Editing a minibinder against a HigA antitoxin

The target is an addiction module antidote protein of the HigA family, from Pseudomonadota: MATVAHHPGEVLAQQLEAVGVSPTELARQLDVPANRITQIVKGKRGITGDSALRLAHWFGNEPHFWMDLQARYDLNLAEAESGQAIRALPTGPSARRHKTNKHVQGA

The starting design is a helical minibinder of 70 residues: SSERYFERHFKRLAKRIAERVKDPEEAERIVDRVISAMAAAHGLSPEEAERMRKLLLELVKKFKRELAAQ

The site includes the target's helical stretch from Glu10 to Val19, a patch running from His57 to Phe65, and the outlying His6, Leu69 and Arg72. The binder meets it with its first two helices. Every structure and outcome here is a model's prediction, with nothing measured in a lab. Each variant is built on, and compared with, the best design so far, called the incumbent. Edits always refer to the binder.

The first variant, H42V in helix 2, outperforms the starting design in silico. Histidine lay against the target's Leu69 and made a backbone hydrogen bond to its Arg72. Valine gives up Leu69 but keeps the bond, which needs no particular side chain. Elsewhere, the binder's Arg12 gains contact with the target's Phe59. The smaller residue may let the binder settle differently, though the contacts do not establish why it helps. H42V is carried forward.

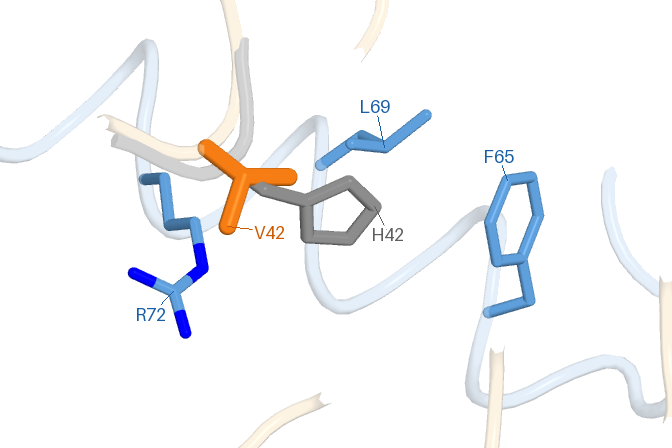
H42V beside the target's Phe65, Leu69 and Arg72, with the old side chain gray, the new one orange and target residues blue. Dashes in these pictures mark polar contacts in a single prediction; the text counts only contacts that most of the models share.

V34Q, also in helix 2, scores far below the incumbent. Valine rested on the target's Gln14. Glutamine hydrogen-bonds to that residue's backbone and reaches Gln15 and Ala18 too, but the binder's Leu13 loses the target's Gln15, and its Met38 loses Val11. A longer, polar side chain probably disturbs the surrounding nonpolar fit, so extra contacts at one position can be a poor trade.

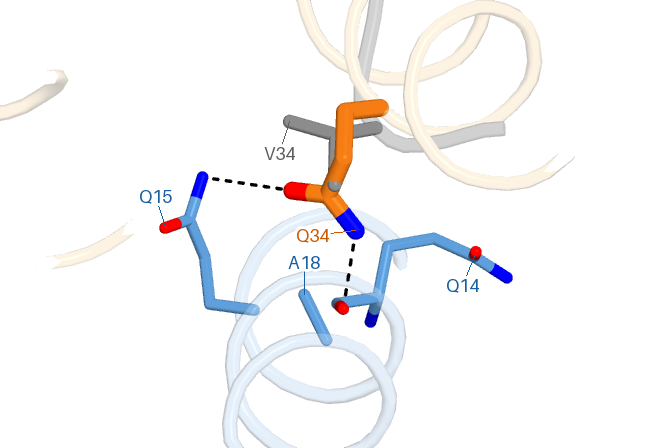
V34Q with the target's Gln14, Gln15 and Ala18.

Together, H9Y in helix 1 and R33L in helix 2 are expected to reduce affinity sharply. In the incumbent, His9 sits against the target's Asn61 and Phe65, while Arg33 forms a salt bridge with its Glu17. The variant cannot be placed reliably on the target, so there are no new contacts to read. Tyrosine may be too bulky, and leucine cannot pair with an acid, but either edit or both could be responsible.

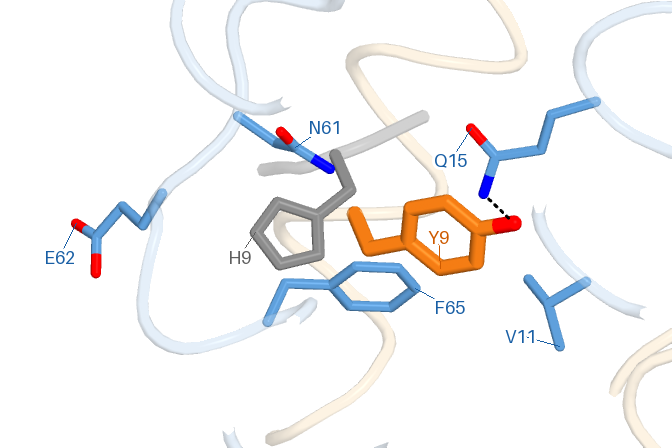
H9Y with the target's Val11, Gln15, Asn61, Glu62 and Phe65.

With R20E in helix 1, the design is far inferior by the score. Arginine hydrogen-bonded to the backbone of the target's Glu17 and Ala18 and lay across Val19 and Gly20. Glutamate only grazes Val19, and the binder's Met38 loses the target's Val11. A target helix ends here, and such ends expose carbonyl oxygens that welcome a positive hydrogen-bond donor. An acid likely faces repulsion instead.

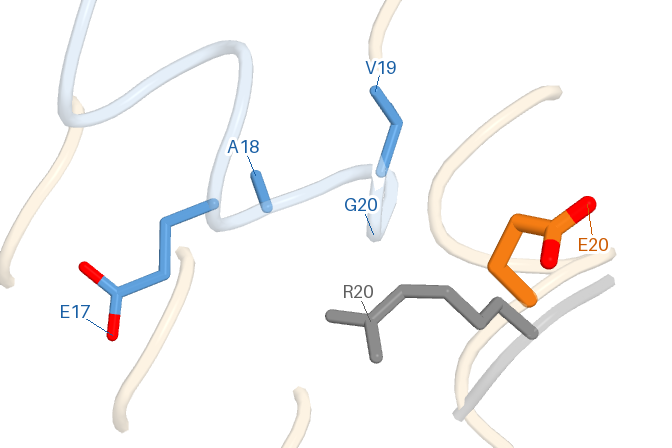
R20E with the target's Glu17, Ala18, Val19 and Gly20.

M38Y, in helix 2, is predicted to stabilize the complex greatly. Methionine touched the target's Val11 and Phe65, whereas tyrosine concentrates on Phe65. The binder's Phe10 also takes over from its Phe6 against that ring. A broad, rigid aromatic side chain plausibly fits this nonpolar patch better than flexible methionine does. Tyr38 joins Val42 in the incumbent.

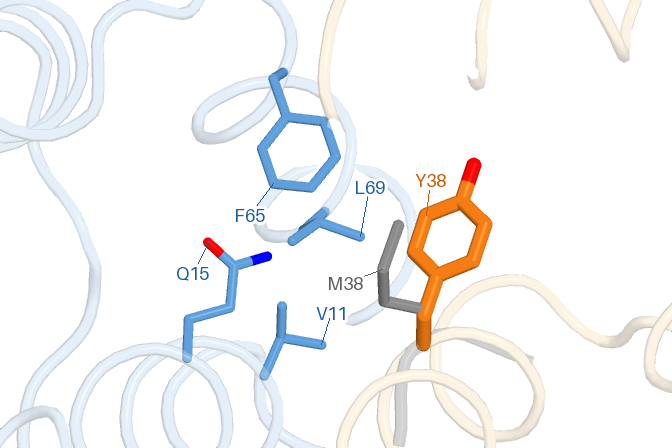
M38Y with the target's Val11, Gln15, Phe65 and Leu69.

K62R, in helix 3, scores level with the incumbent. Neither lysine nor arginine makes lasting contact with the target, and the charge is unchanged, so the edit has little to act on. Lys62 stays.

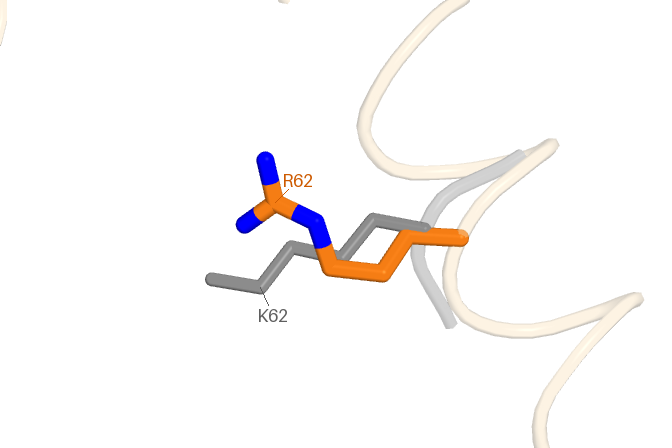
K62R, with no target residue near enough to be drawn.

The helix 2 edit A37W underperforms in silico. Alanine nestled against the target's Val11 and Gln14. Tryptophan keeps Gln14 but trades Val11 for Glu10, and the binder's Val34 loses its hold on the target's Gln14. The large ring seems unable to occupy the space that suited a methyl group.

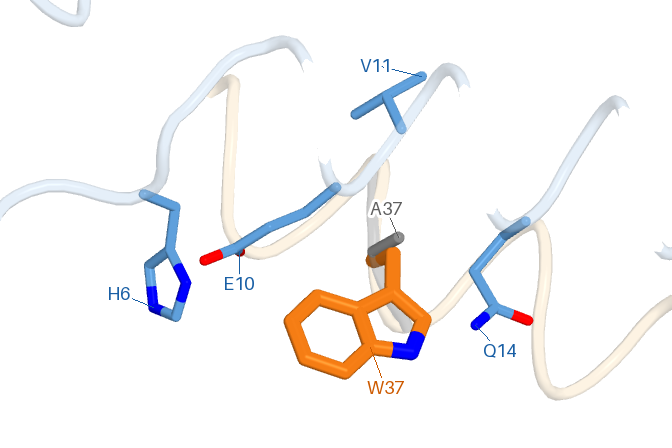
A37W with the target's His6, Glu10, Val11 and Gln14.

A37G is predicted to destabilize the complex. Glycine makes a backbone hydrogen bond to the target's Gln14, but alanine's packing on Val11 and Gln14 disappears, and the binder's Val34 again loses its contact. Glycine also tends to loosen helices. Since both larger and smaller residues fare worse, alanine appears well matched to this spot, and it remains.

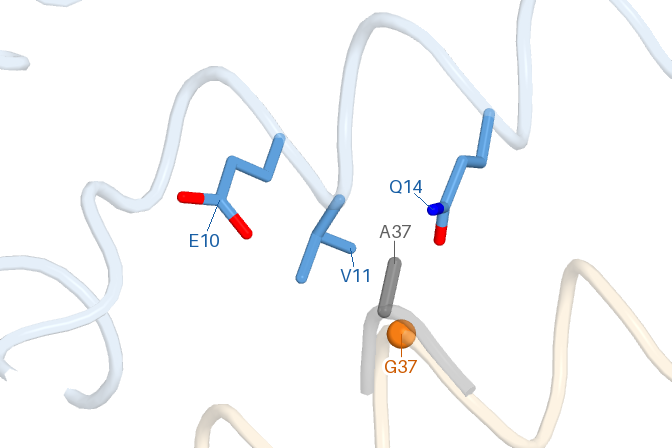
A37G with the target's Glu10, Val11 and Gln14.

R20D scores below the incumbent. Like glutamate, aspartate forfeits arginine's hydrogen bonds to the backbone of the target's Glu17 and Ala18 and only brushes Val19. Both acids thus support the idea that this helix end prefers a long, positive donor. The drop is milder this time, but the incumbents differ, so the acids cannot be ranked directly.

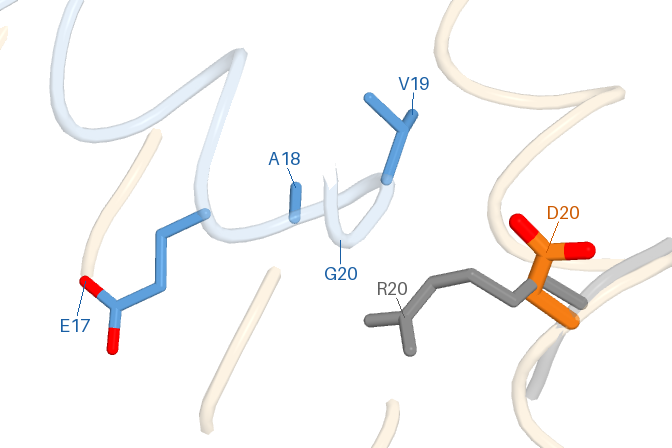
R20D with the target's Glu17, Ala18, Val19 and Gly20.

H9Q in helix 1, combined with A40N in helix 2, is expected to enhance affinity. His9 was resting on the target's Asn61, Glu62 and Phe65. Glutamine keeps that packing and adds a backbone hydrogen bond with Asn61, plus bonds to the backbone and side chain of Glu62. Its flexible amide, both donor and acceptor, suits a polar loop. Asn40 simply touches the target's His6, as alanine did. The new bonds make Gln9 the more tempting explanation, but the gain belongs to the pair, and both edits are kept.

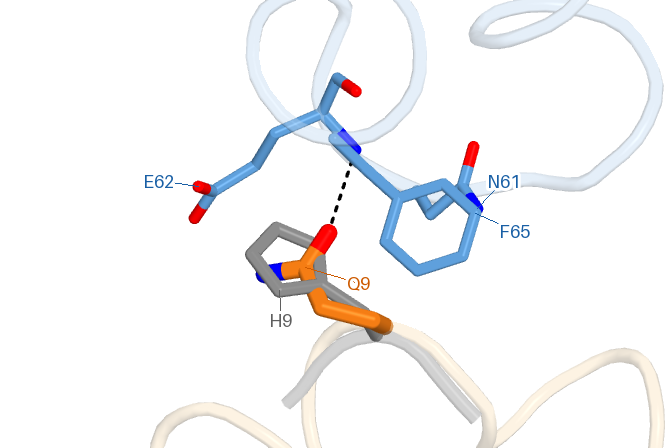
H9Q with the target's Asn61, Glu62 and Phe65.

R12P, in helix 1, neither outperforms nor underperforms the new incumbent in silico. Arginine hydrogen-bonded to the backbone of the target's His57 and Trp58 and covered Phe59 and Gly60, while proline touches only Gly60. Proline usually strains a helix as well, and the contacts do not explain why it costs so little. The edit is not adopted.

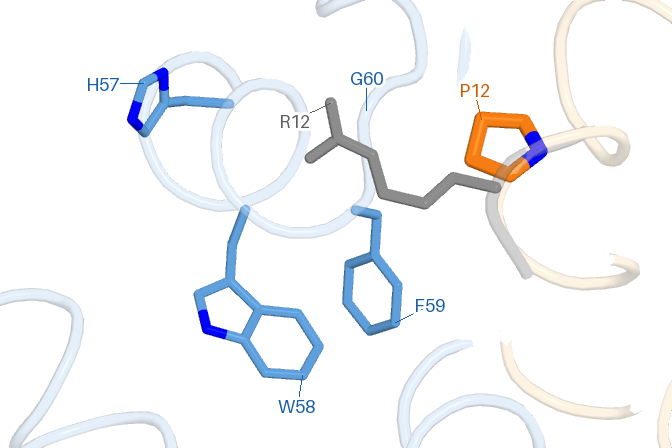
R12P with the target's His57, Trp58, Phe59 and Gly60.

N40S leaves the expected affinity about where it was. Serine meets the target's His6 just as asparagine does, suggesting that this contact does not need an amide. Asn40 is retained.

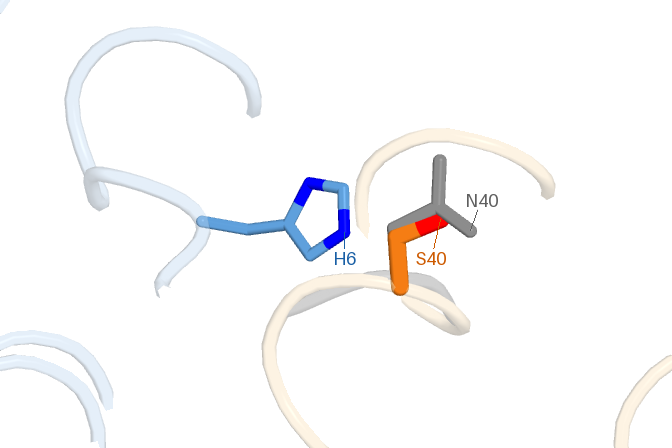
N40S with the target's His6.

By the score, R16K in helix 1 is on a par with the incumbent. Arginine leaned on the target's Val19 and Trp58, and lysine keeps only Val19. The tryptophan contact seems to contribute little, although a conserved positive charge could be masking its loss. Arg16 stays.

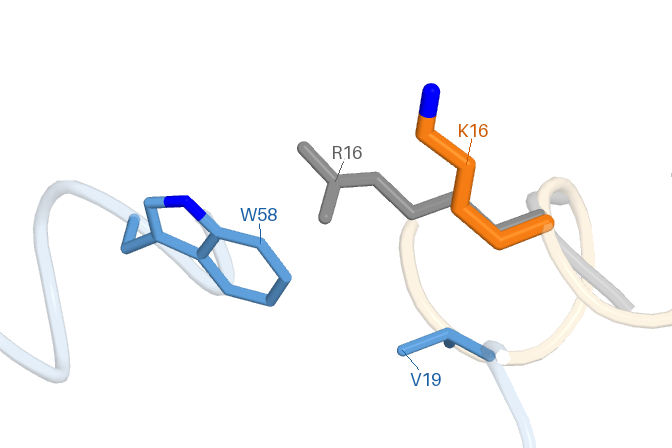
R16K with the target's Val19 and Trp58.

R12Q and I17T, both in helix 1, together score about even with the incumbent. Gln12 keeps only the target's Gly60 from arginine's former contacts, and Thr17 scarcely reaches the target's Ala18, where isoleucine packed. Meanwhile the binder's Arg33 gains contact with the target's Gln14. The losses may be minor or may offset that gain, and neither edit is kept.

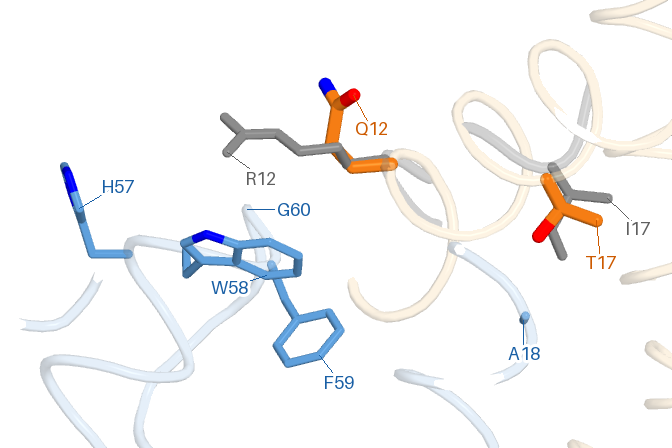
R12Q and I17T with the target's Ala18, His57, Trp58, Phe59 and Gly60.

R16D has no clear effect on the complex's predicted stability. Aspartate keeps the target's Val19 and loses Trp58, and the binder's Arg12 drops its bond to the target's His57. Since even a charge reversal is tolerated, positive charge appears unimportant at position 16, in contrast to position 20. The incumbent stands.

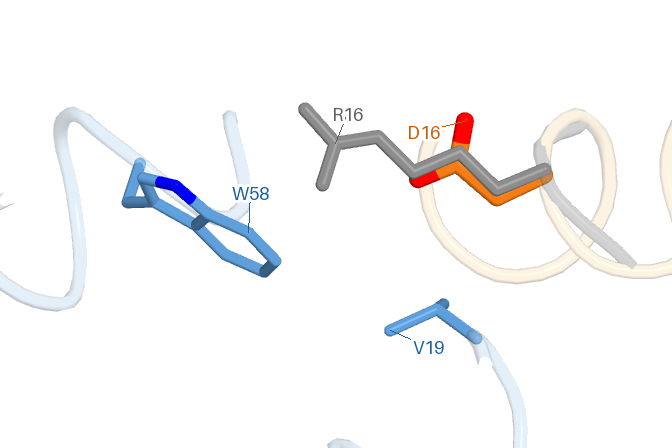
R16D with the target's Val19 and Trp58.

R12Q alone scores much the same as the incumbent. Glutamine again touches only the target's Gly60, giving up Phe59 and the backbone bonds to His57 and Trp58. Those contacts appear dispensable, as they did with proline. The result also suggests that I17T had little effect in the earlier pair.

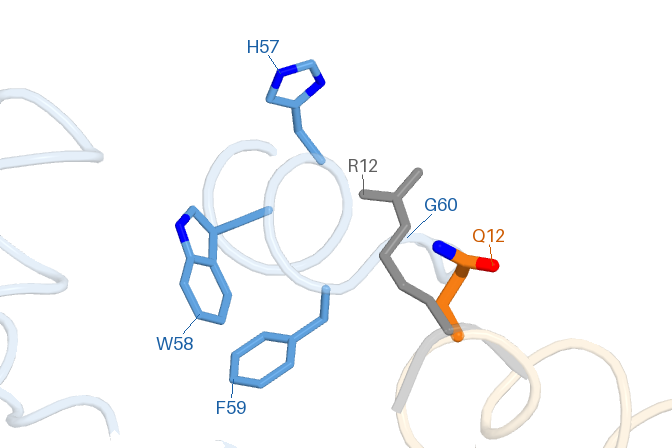
R12Q with the target's His57, Trp58, Phe59 and Gly60.

The best design overall carries H9Q, M38Y, A40N and H42V. It far outperforms the starting design in silico, and its interface is predicted with confidence.

Its sequence is: SSERYFERQFKRLAKRIAERVKDPEEAERIVDRVISAYANAVGLSPEEAERMRKLLLELVKKFKRELAAQ

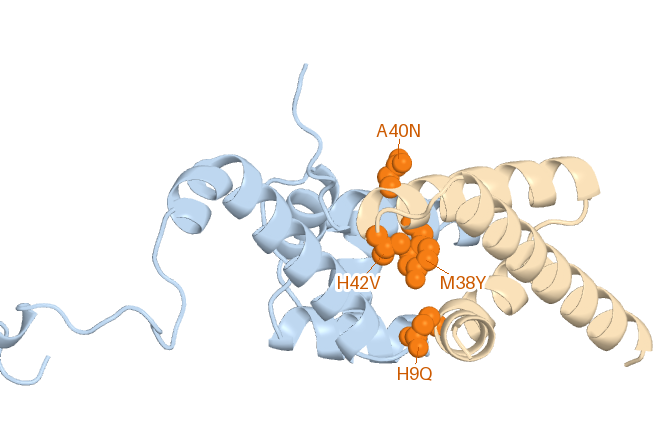
The final complex, with the target pale blue, the binder pale orange and side chains that differ from the start as orange spheres.

Against this target, the predictions favor an aromatic residue at binder position 38, where tyrosine ends up against the target's Phe65 and Leu69. They favor arginine at binder position 20 for the target's backbone at Glu17 and Ala18. Along the target's Val11 and Gln14 they prefer compact nonpolar side chains, supplied by the binder's Ala37 and Val34. Valine is preferred to histidine at binder position 42, and glutamine at 9 appears to suit the target's Asn61 and Glu62, though it was tested only alongside A40N.

Binder positions 12 and 16 look permissive despite their contacts, and conservative swaps at 40 and 62 make little difference. The predictions disfavor an acid at 20, glutamine at 34, tryptophan or glycine at 37, and the combination of tyrosine at 9 with leucine at 33.